The surface this nanobody covers runs from a stretch of β-strand, through a short loop, onto neighbouring helices, and it mixes hydrophobic side chains with charged ones. It belongs to a putative pterin-4-alpha-carbinolamine dehydratase from Sphingomonadales. Nothing here is measured in a lab: all structures and effects on binding are computed predictions.

Target: MVERLSELDRDEALDGLTEWDWDESRDAISRRFVFADFNEAFGFMTRVALLAEKADHHPEWSNVWNRVDIVLTTHDAGGLSARDIDMAEAIDALVG

Starting nanobody: EVQLVESGGGLVQAGGSLRLSCVASGITVSQHAMAWYRQPPGNERDWVATIGLFTTKYADSVKGRFTVSRDNAKNTLYLQMNSLEPEDTATYYCWDMQNDIWGQGTLVTVSS

This is the structural model for those sequences.
Amino acid sequence: MVERLSELDRDEALDGLTEWDWDESRDAISRRFVFADFNEAFGFMTRVALLAEKADHHPEWSNVWNRVDIVLTTHDAGGLSARDIDMAEAIDALVG
Amino acid sequence: EVQLVESGGGLVQAGGSLRLSCVASGITVSQHAMAWYRQPPGNERDWVATIGLFTTKYADSVKGRFTVSRDNAKNTLYLQMNSLEPEDTATYYCWDMQNDIWGQGTLVTVSS
């Protein structure tokens, strides 16, 4: 069972996720990725899909041409959980 | 915050070469899709080249003559321009596609 992060734990985790924006109303984080073209964007999405499958934790996301928008939150925790933080870190590693 | 500064432009004879630099601060160039555009006098900006995480693409008009590259240690994007033609005369801009930030440009004039 995964729990919603406390305010203190959330703030600490977000200090390490400087490229992700926190949406207080949803208690979710989001990041926009812009690639050279659709081939790069789709390749990135494929890698994120494999990460999501392995973690059994899937993002809300969309793609338009070379742009991928990703939103992470944990529905059954009612907000941001450690699973979202771990996923955000894994996704960041794909582009860095 | 994010800043891109182009340099290396100037006057060059047709057939000559120049290397343009785009020095970045506030970002890590290796992590962003970046592009070169150029604006000929009195015209709109035209795409020149794009360098992504894994791919590099060029406009047909510059293929084989121009090469885009990065130097991660200097956080710098380069455009090597060879076999320059008068039609290459333009102000050249680098673009951080991730943040939608443009540099101020560097003027290249190719004389016949």

Residues are numbered sequentially along each chain, not by an antibody scheme. Edits are always in the binder, and each trial is made on and compared with the best design so far, the parent.

Trial 1 is A33L+T55R. In CDR1, A33 rests against the target's F35, while T55 in CDR2 hydrogen-bonds to the target's E40 through both backbone and side chain. For binding, the pair is predicted to be highly detrimental, and no reliable pose emerges. Leucine may crowd F35, or arginine may lose threonine's short-range bond despite its complementary charge.

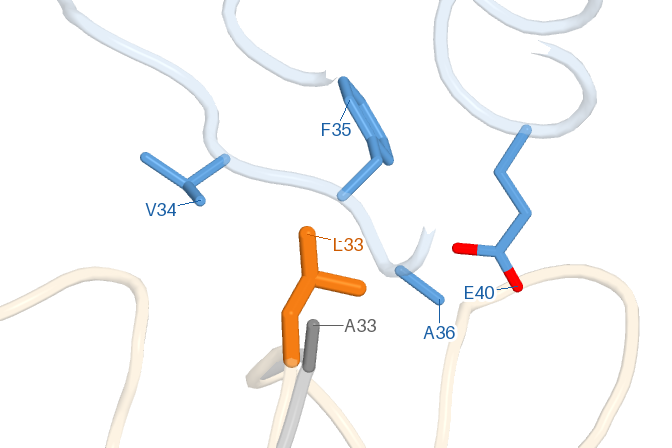
A33L overlaid on the parent's pose near V34, F35, A36 and E40, with the old side chain gray, the new one orange and target residues blue. Dashes in these pictures mark polar contacts in a single prediction; the description keeps to bonds found in a majority of the models.

Trial 2, M97W, changes a CDR3 methionine that only grazes the target's V34, F35, A36 and N66. With this edit, the modelled binder holds on far less tightly and finds no convincing placement. Light contact apparently need not mean room for a rigid double ring.

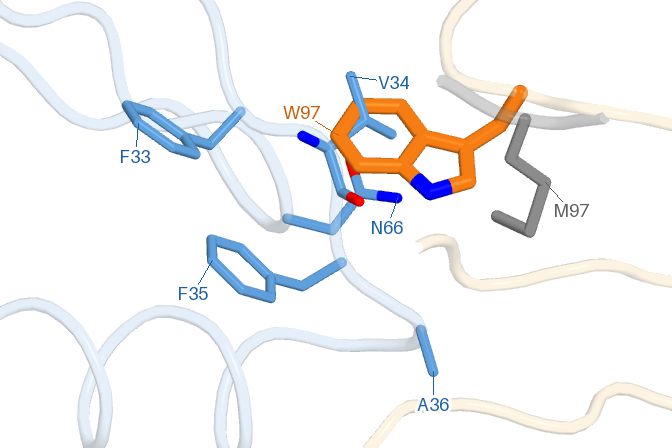
M97W overlaid on the parent's pose beside target V34, F35, A36 and N66.

Trial 3 is H32Y+F54W. H32 has no lasting contact, while F54 lies against the target's E40 and bonds to it through the backbone. The prediction is a tighter binder, and both edits carry forward. Y32 hydrogen-bonds to the backbone of the target's V34 and packs against V34, F35 and V95. W54 keeps hold of E40 and spreads along the helix to G43, F44 and R47. Either larger ring could account for the gain by covering more surface.

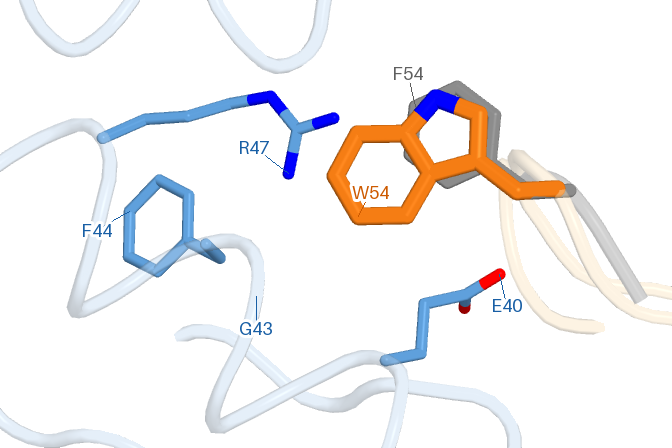
F54W with target E40, G43, F44 and R47.

Trial 4, T28D+M97F, replaces a CDR1 threonine touching the target's E19, along with the lightly engaged M97. Once these are introduced, the computed interaction weakens sharply, leaving no trustworthy pose. Aspartate may repel E19, and phenylalanine may share tryptophan's trouble with space.

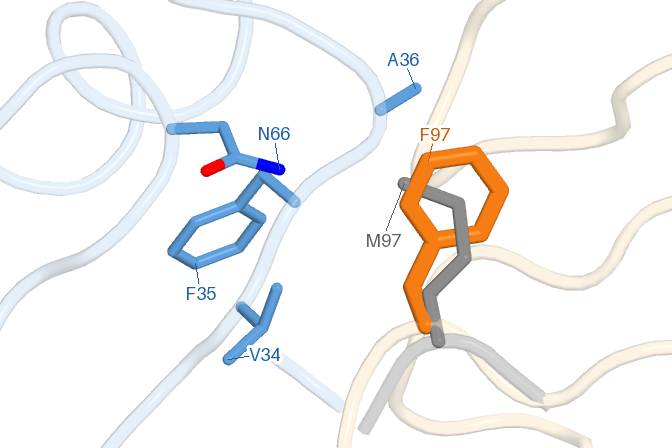
M97F with target V34, F35, A36 and N66.

Trial 5 is Y32L+A33D. Y32 contacts the target's V34, F35 and V95, and A33 sits against F35. As far as predicted binding goes, this is very damaging, and the pose becomes uncertain. Leucine gives up the aromatic ring and hydroxyl, while aspartate brings a charge to a hydrophobic contact; either could be costly.

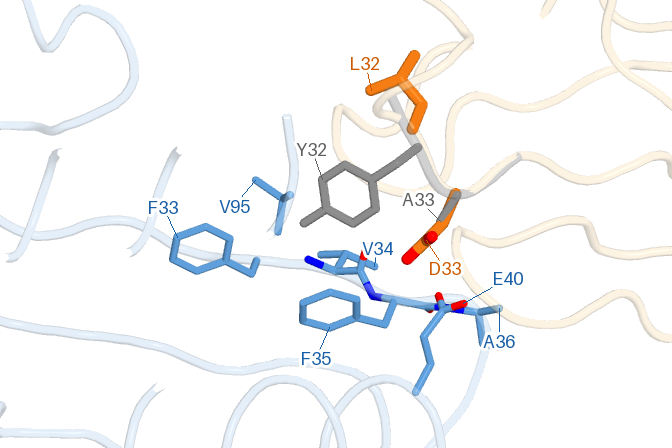
Y32L and A33D overlaid on the parent's pose near target F33, V34, F35 and V95.

Trial 6 is Q98L. In CDR3, Q98 hydrogen-bonds to the backbone of the target's R32 and V34 and leans on V34. With leucine, the binder is expected to bind more tightly, so the edit joins the parent. L98 trades those bonds for packing against R32 and V34, suggesting that this part of the strand suits a nonpolar partner. CDR1 changes too, which may contribute: the binder's Q31 bonds to the target's R31, and Y32 bonds to E19 and R31 while leaving F35 and V95. W54 loses touch with G43.

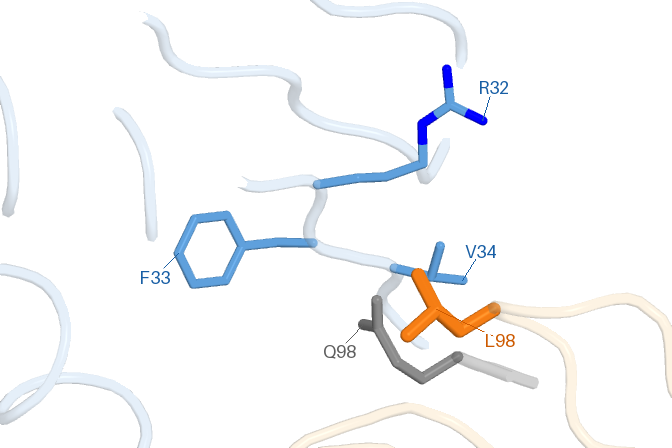
Q98L with target R32, F33 and V34.

Trial 7 is S30G+L53I. S30 brushes the target's V95, while L53 packs against F35 and V95 and makes a backbone bond to E40. The model favors this variant, and both edits are kept. G30 and I53 have the same partners as before, and the binder's Y32 now meets the target's F33. Glycine's flexibility or isoleucine's branching may improve the fit, but the contacts give no clear explanation.

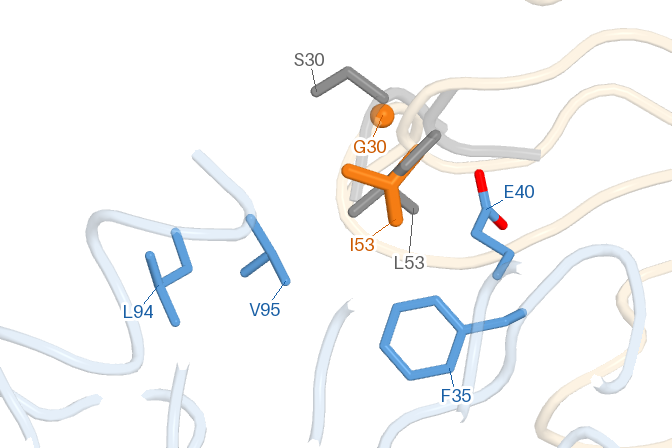
L53I and S30G with target F35, E40, L94 and V95.

Trial 8 is T50V+M97S. T50 in CDR2 sits against the target's A36, and M97 by now packs against V34. Once both are changed, the predicted interaction weakens. V50 still meets A36, but S97 hardly reaches V34, although Y32 picks up contact there. Lost methionine packing is a plausible cause, though removing threonine's hydroxyl could also matter.

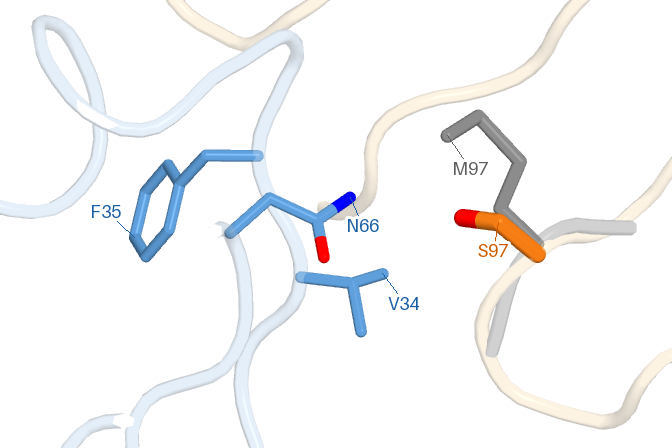
M97S with target V34, F35 and N66.

Trial 9, T28H+G52V, alters two marginal contacts: T28 with the target's E19, and G52 with A36 and E40. For computed binding, the pair is severely detrimental, with no dependable pose. Position 52 may lack room for a side chain, but histidine's part cannot be separated out.

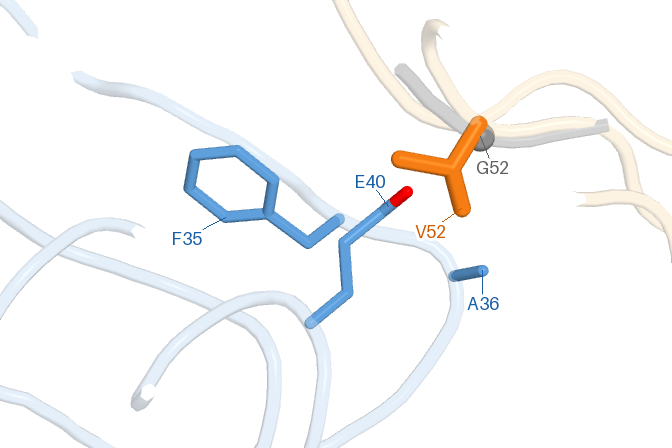
G52V overlaid on the parent's pose near target F35, A36 and E40.

Trial 10 is W54Y+M97F. W54 covers the target's E40, F44 and R47, and M97 touches V34. With these edits, the binder is predicted to bind much less tightly. Y54 keeps E40 and R47 and adds hydrogen bonds to R47 and the L94 backbone, but loses F44. F97 still meets V34, and Y32 shifts from F33 to V34. The new bonds evidently do not make up for the cost, which may lie in lost F44 packing or, again, a ring at 97.

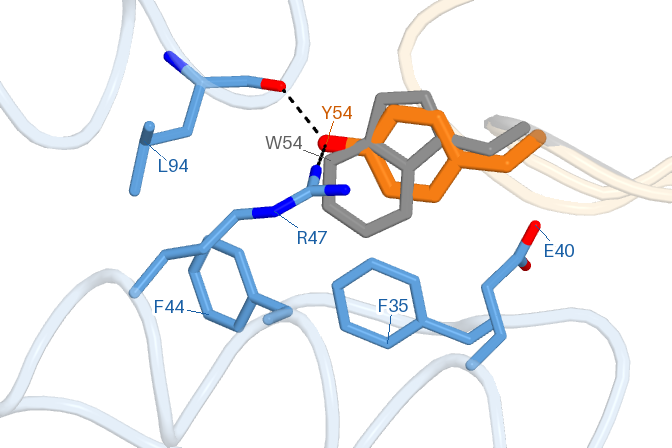
W54Y with target F35, E40, F44, R47 and L94.

Trial 11, I53S, changes the residue lying against the target's F35 and V95. The model points to a looser binder than the parent. S53 keeps F35 and the backbone bond to E40 but no longer reaches V95. W54 gains contact with F35, while Y32 loses R31 and F33. A small polar side chain probably leaves this hydrophobic patch underfilled.

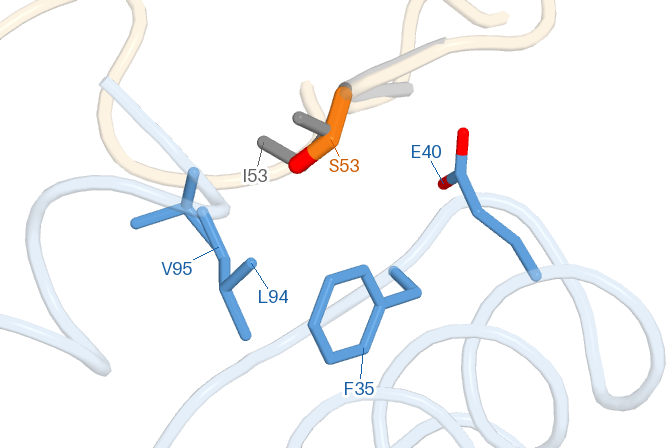
I53S with target F35, E40, L94 and V95.

Trial 12 is L98Y, where leucine packs against the target's R32 and V34. Once tyrosine is introduced, the modelled interaction weakens. Y98 touches the same residues, yet the binder's Y32 loses its bond to R31 and its packing on F33. The larger ring may disturb how CDR1 sits on the strand.

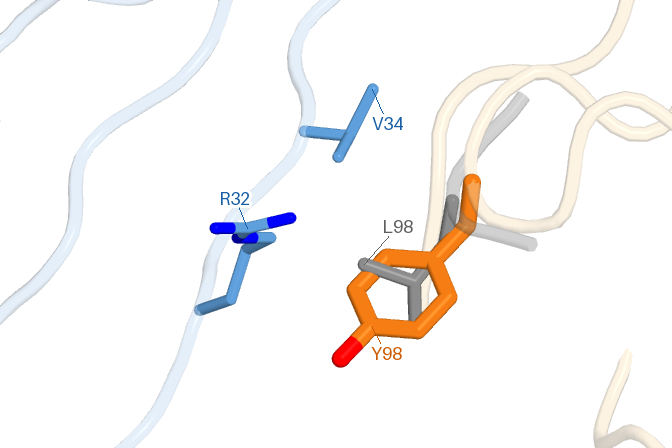
L98Y with target R32 and V34.

Trial 13 is G52T, at the glycine that skims the target's A36 and E40. The predicted effect on binding is strongly detrimental, and no credible pose remains. This time the position is tested alone. As with valine, a branched side chain may clash or distort the CDR2 loop that holds E40.

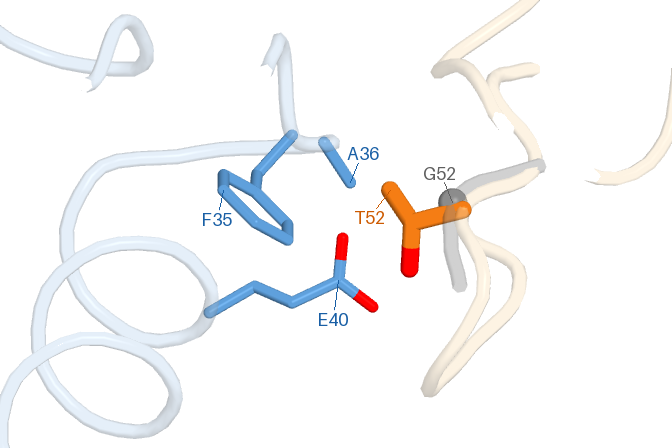
G52T overlaid on the parent's pose near target F35, A36 and E40.

Trial 14, T50G, removes the side chain resting on the target's A36. With it gone, the binder is expected to bind less tightly. G50 makes no lasting contact, so it probably leaves a gap.

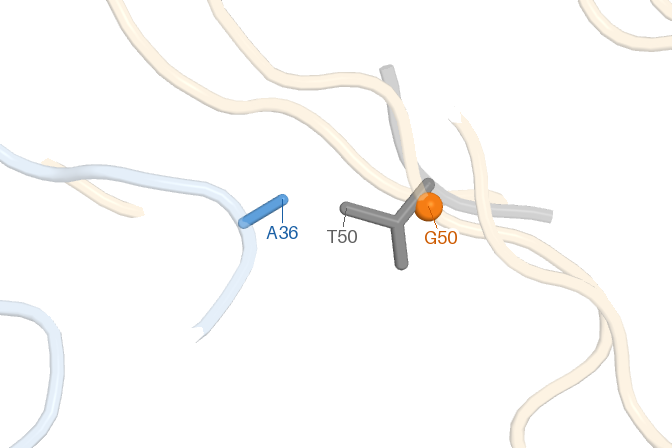
T50G with target A36.

Trial 15, T50M, puts a longer side chain at that same contact with A36. The computed result is a much looser binder than the parent. M50 still touches A36, so the contacts alone do not explain the drop. Taken with glycine, it suggests a space sized for something like threonine.

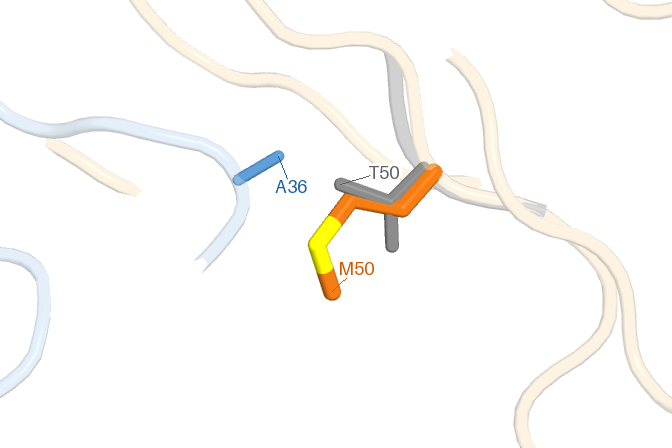
T50M with target A36.

Trial 16 is T55Y+L98D. T55 hydrogen-bonds to the target's E40, and L98 packs against R32 and V34. Once both are replaced, the predicted interaction weakens greatly and the pose is unresolved. Tyrosine may be too long to keep threonine's side-chain bond, and aspartate is a poor match for V34, even with an arginine nearby.

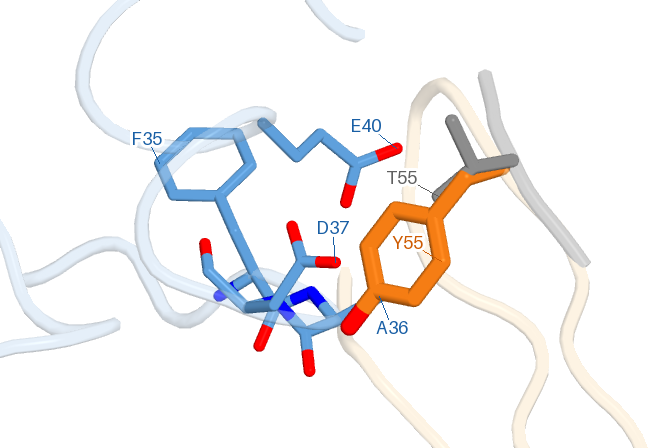
T55Y overlaid on the parent's pose near target F35, A36, D37 and E40.

The best design overall comes from trial 7 and carries S30G+H32Y+L53I+F54W+Q98L. It is predicted to bind far better than the starting nanobody, though confidence in its modelled interface is only moderate.

Final nanobody: EVQLVESGGGLVQAGGSLRLSCVASGITVGQYAMAWYRQPPGNERDWVATIGIWTTKYADSVKGRFTVSRDNAKNTLYLQMNSLEPEDTATYYCWDMLNDIWGQGTLVTVSS

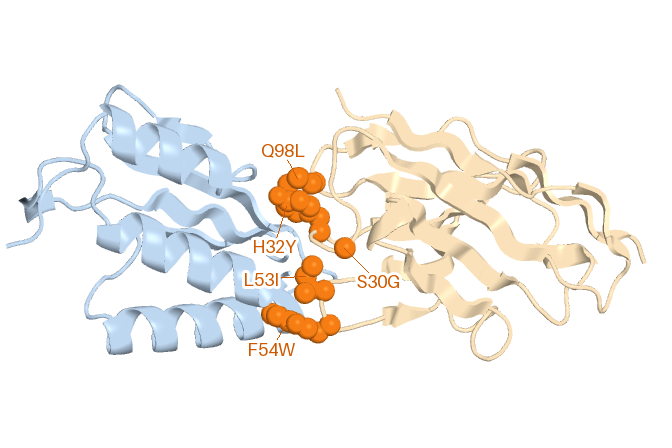
The whole final complex, with the target pale blue, the binder pale orange and side chains that differ from the start as orange spheres.

Along the target's strand, the predictions favor a mix of hydrogen bonds and modest nonpolar packing. The binder's Q31 bonds to R31, and Y32 bonds to E19 and R31 while lying against F33. A small A33 pairs backbone to backbone with V34 and touches F35. Flexible M97 and aliphatic L98 cover V34, with L98 also meeting R32.

Across the target's loop and helices, they favor a compact T50 against A36, glycine at 52, a branched hydrophobe at 53 for F35 and V95, and a broad aromatic such as W54 over E40, F44 and R47. The target's E40 is the polar anchor, held by the backbone of binder residues 53 to 55 and the T55 side chain. Beside it, the binder's K57 forms a salt bridge with D37, a contact no trial tests.

The clearest things to avoid, on these predictions, are a branched side chain at 52, a much larger or smaller one at 50, a small polar one at 53, and aromatic rings at 97 or 98. Aspartate at 28, 33 or 98 and bulk at 33 or 55 also look unfavorable, though that evidence comes only from paired edits.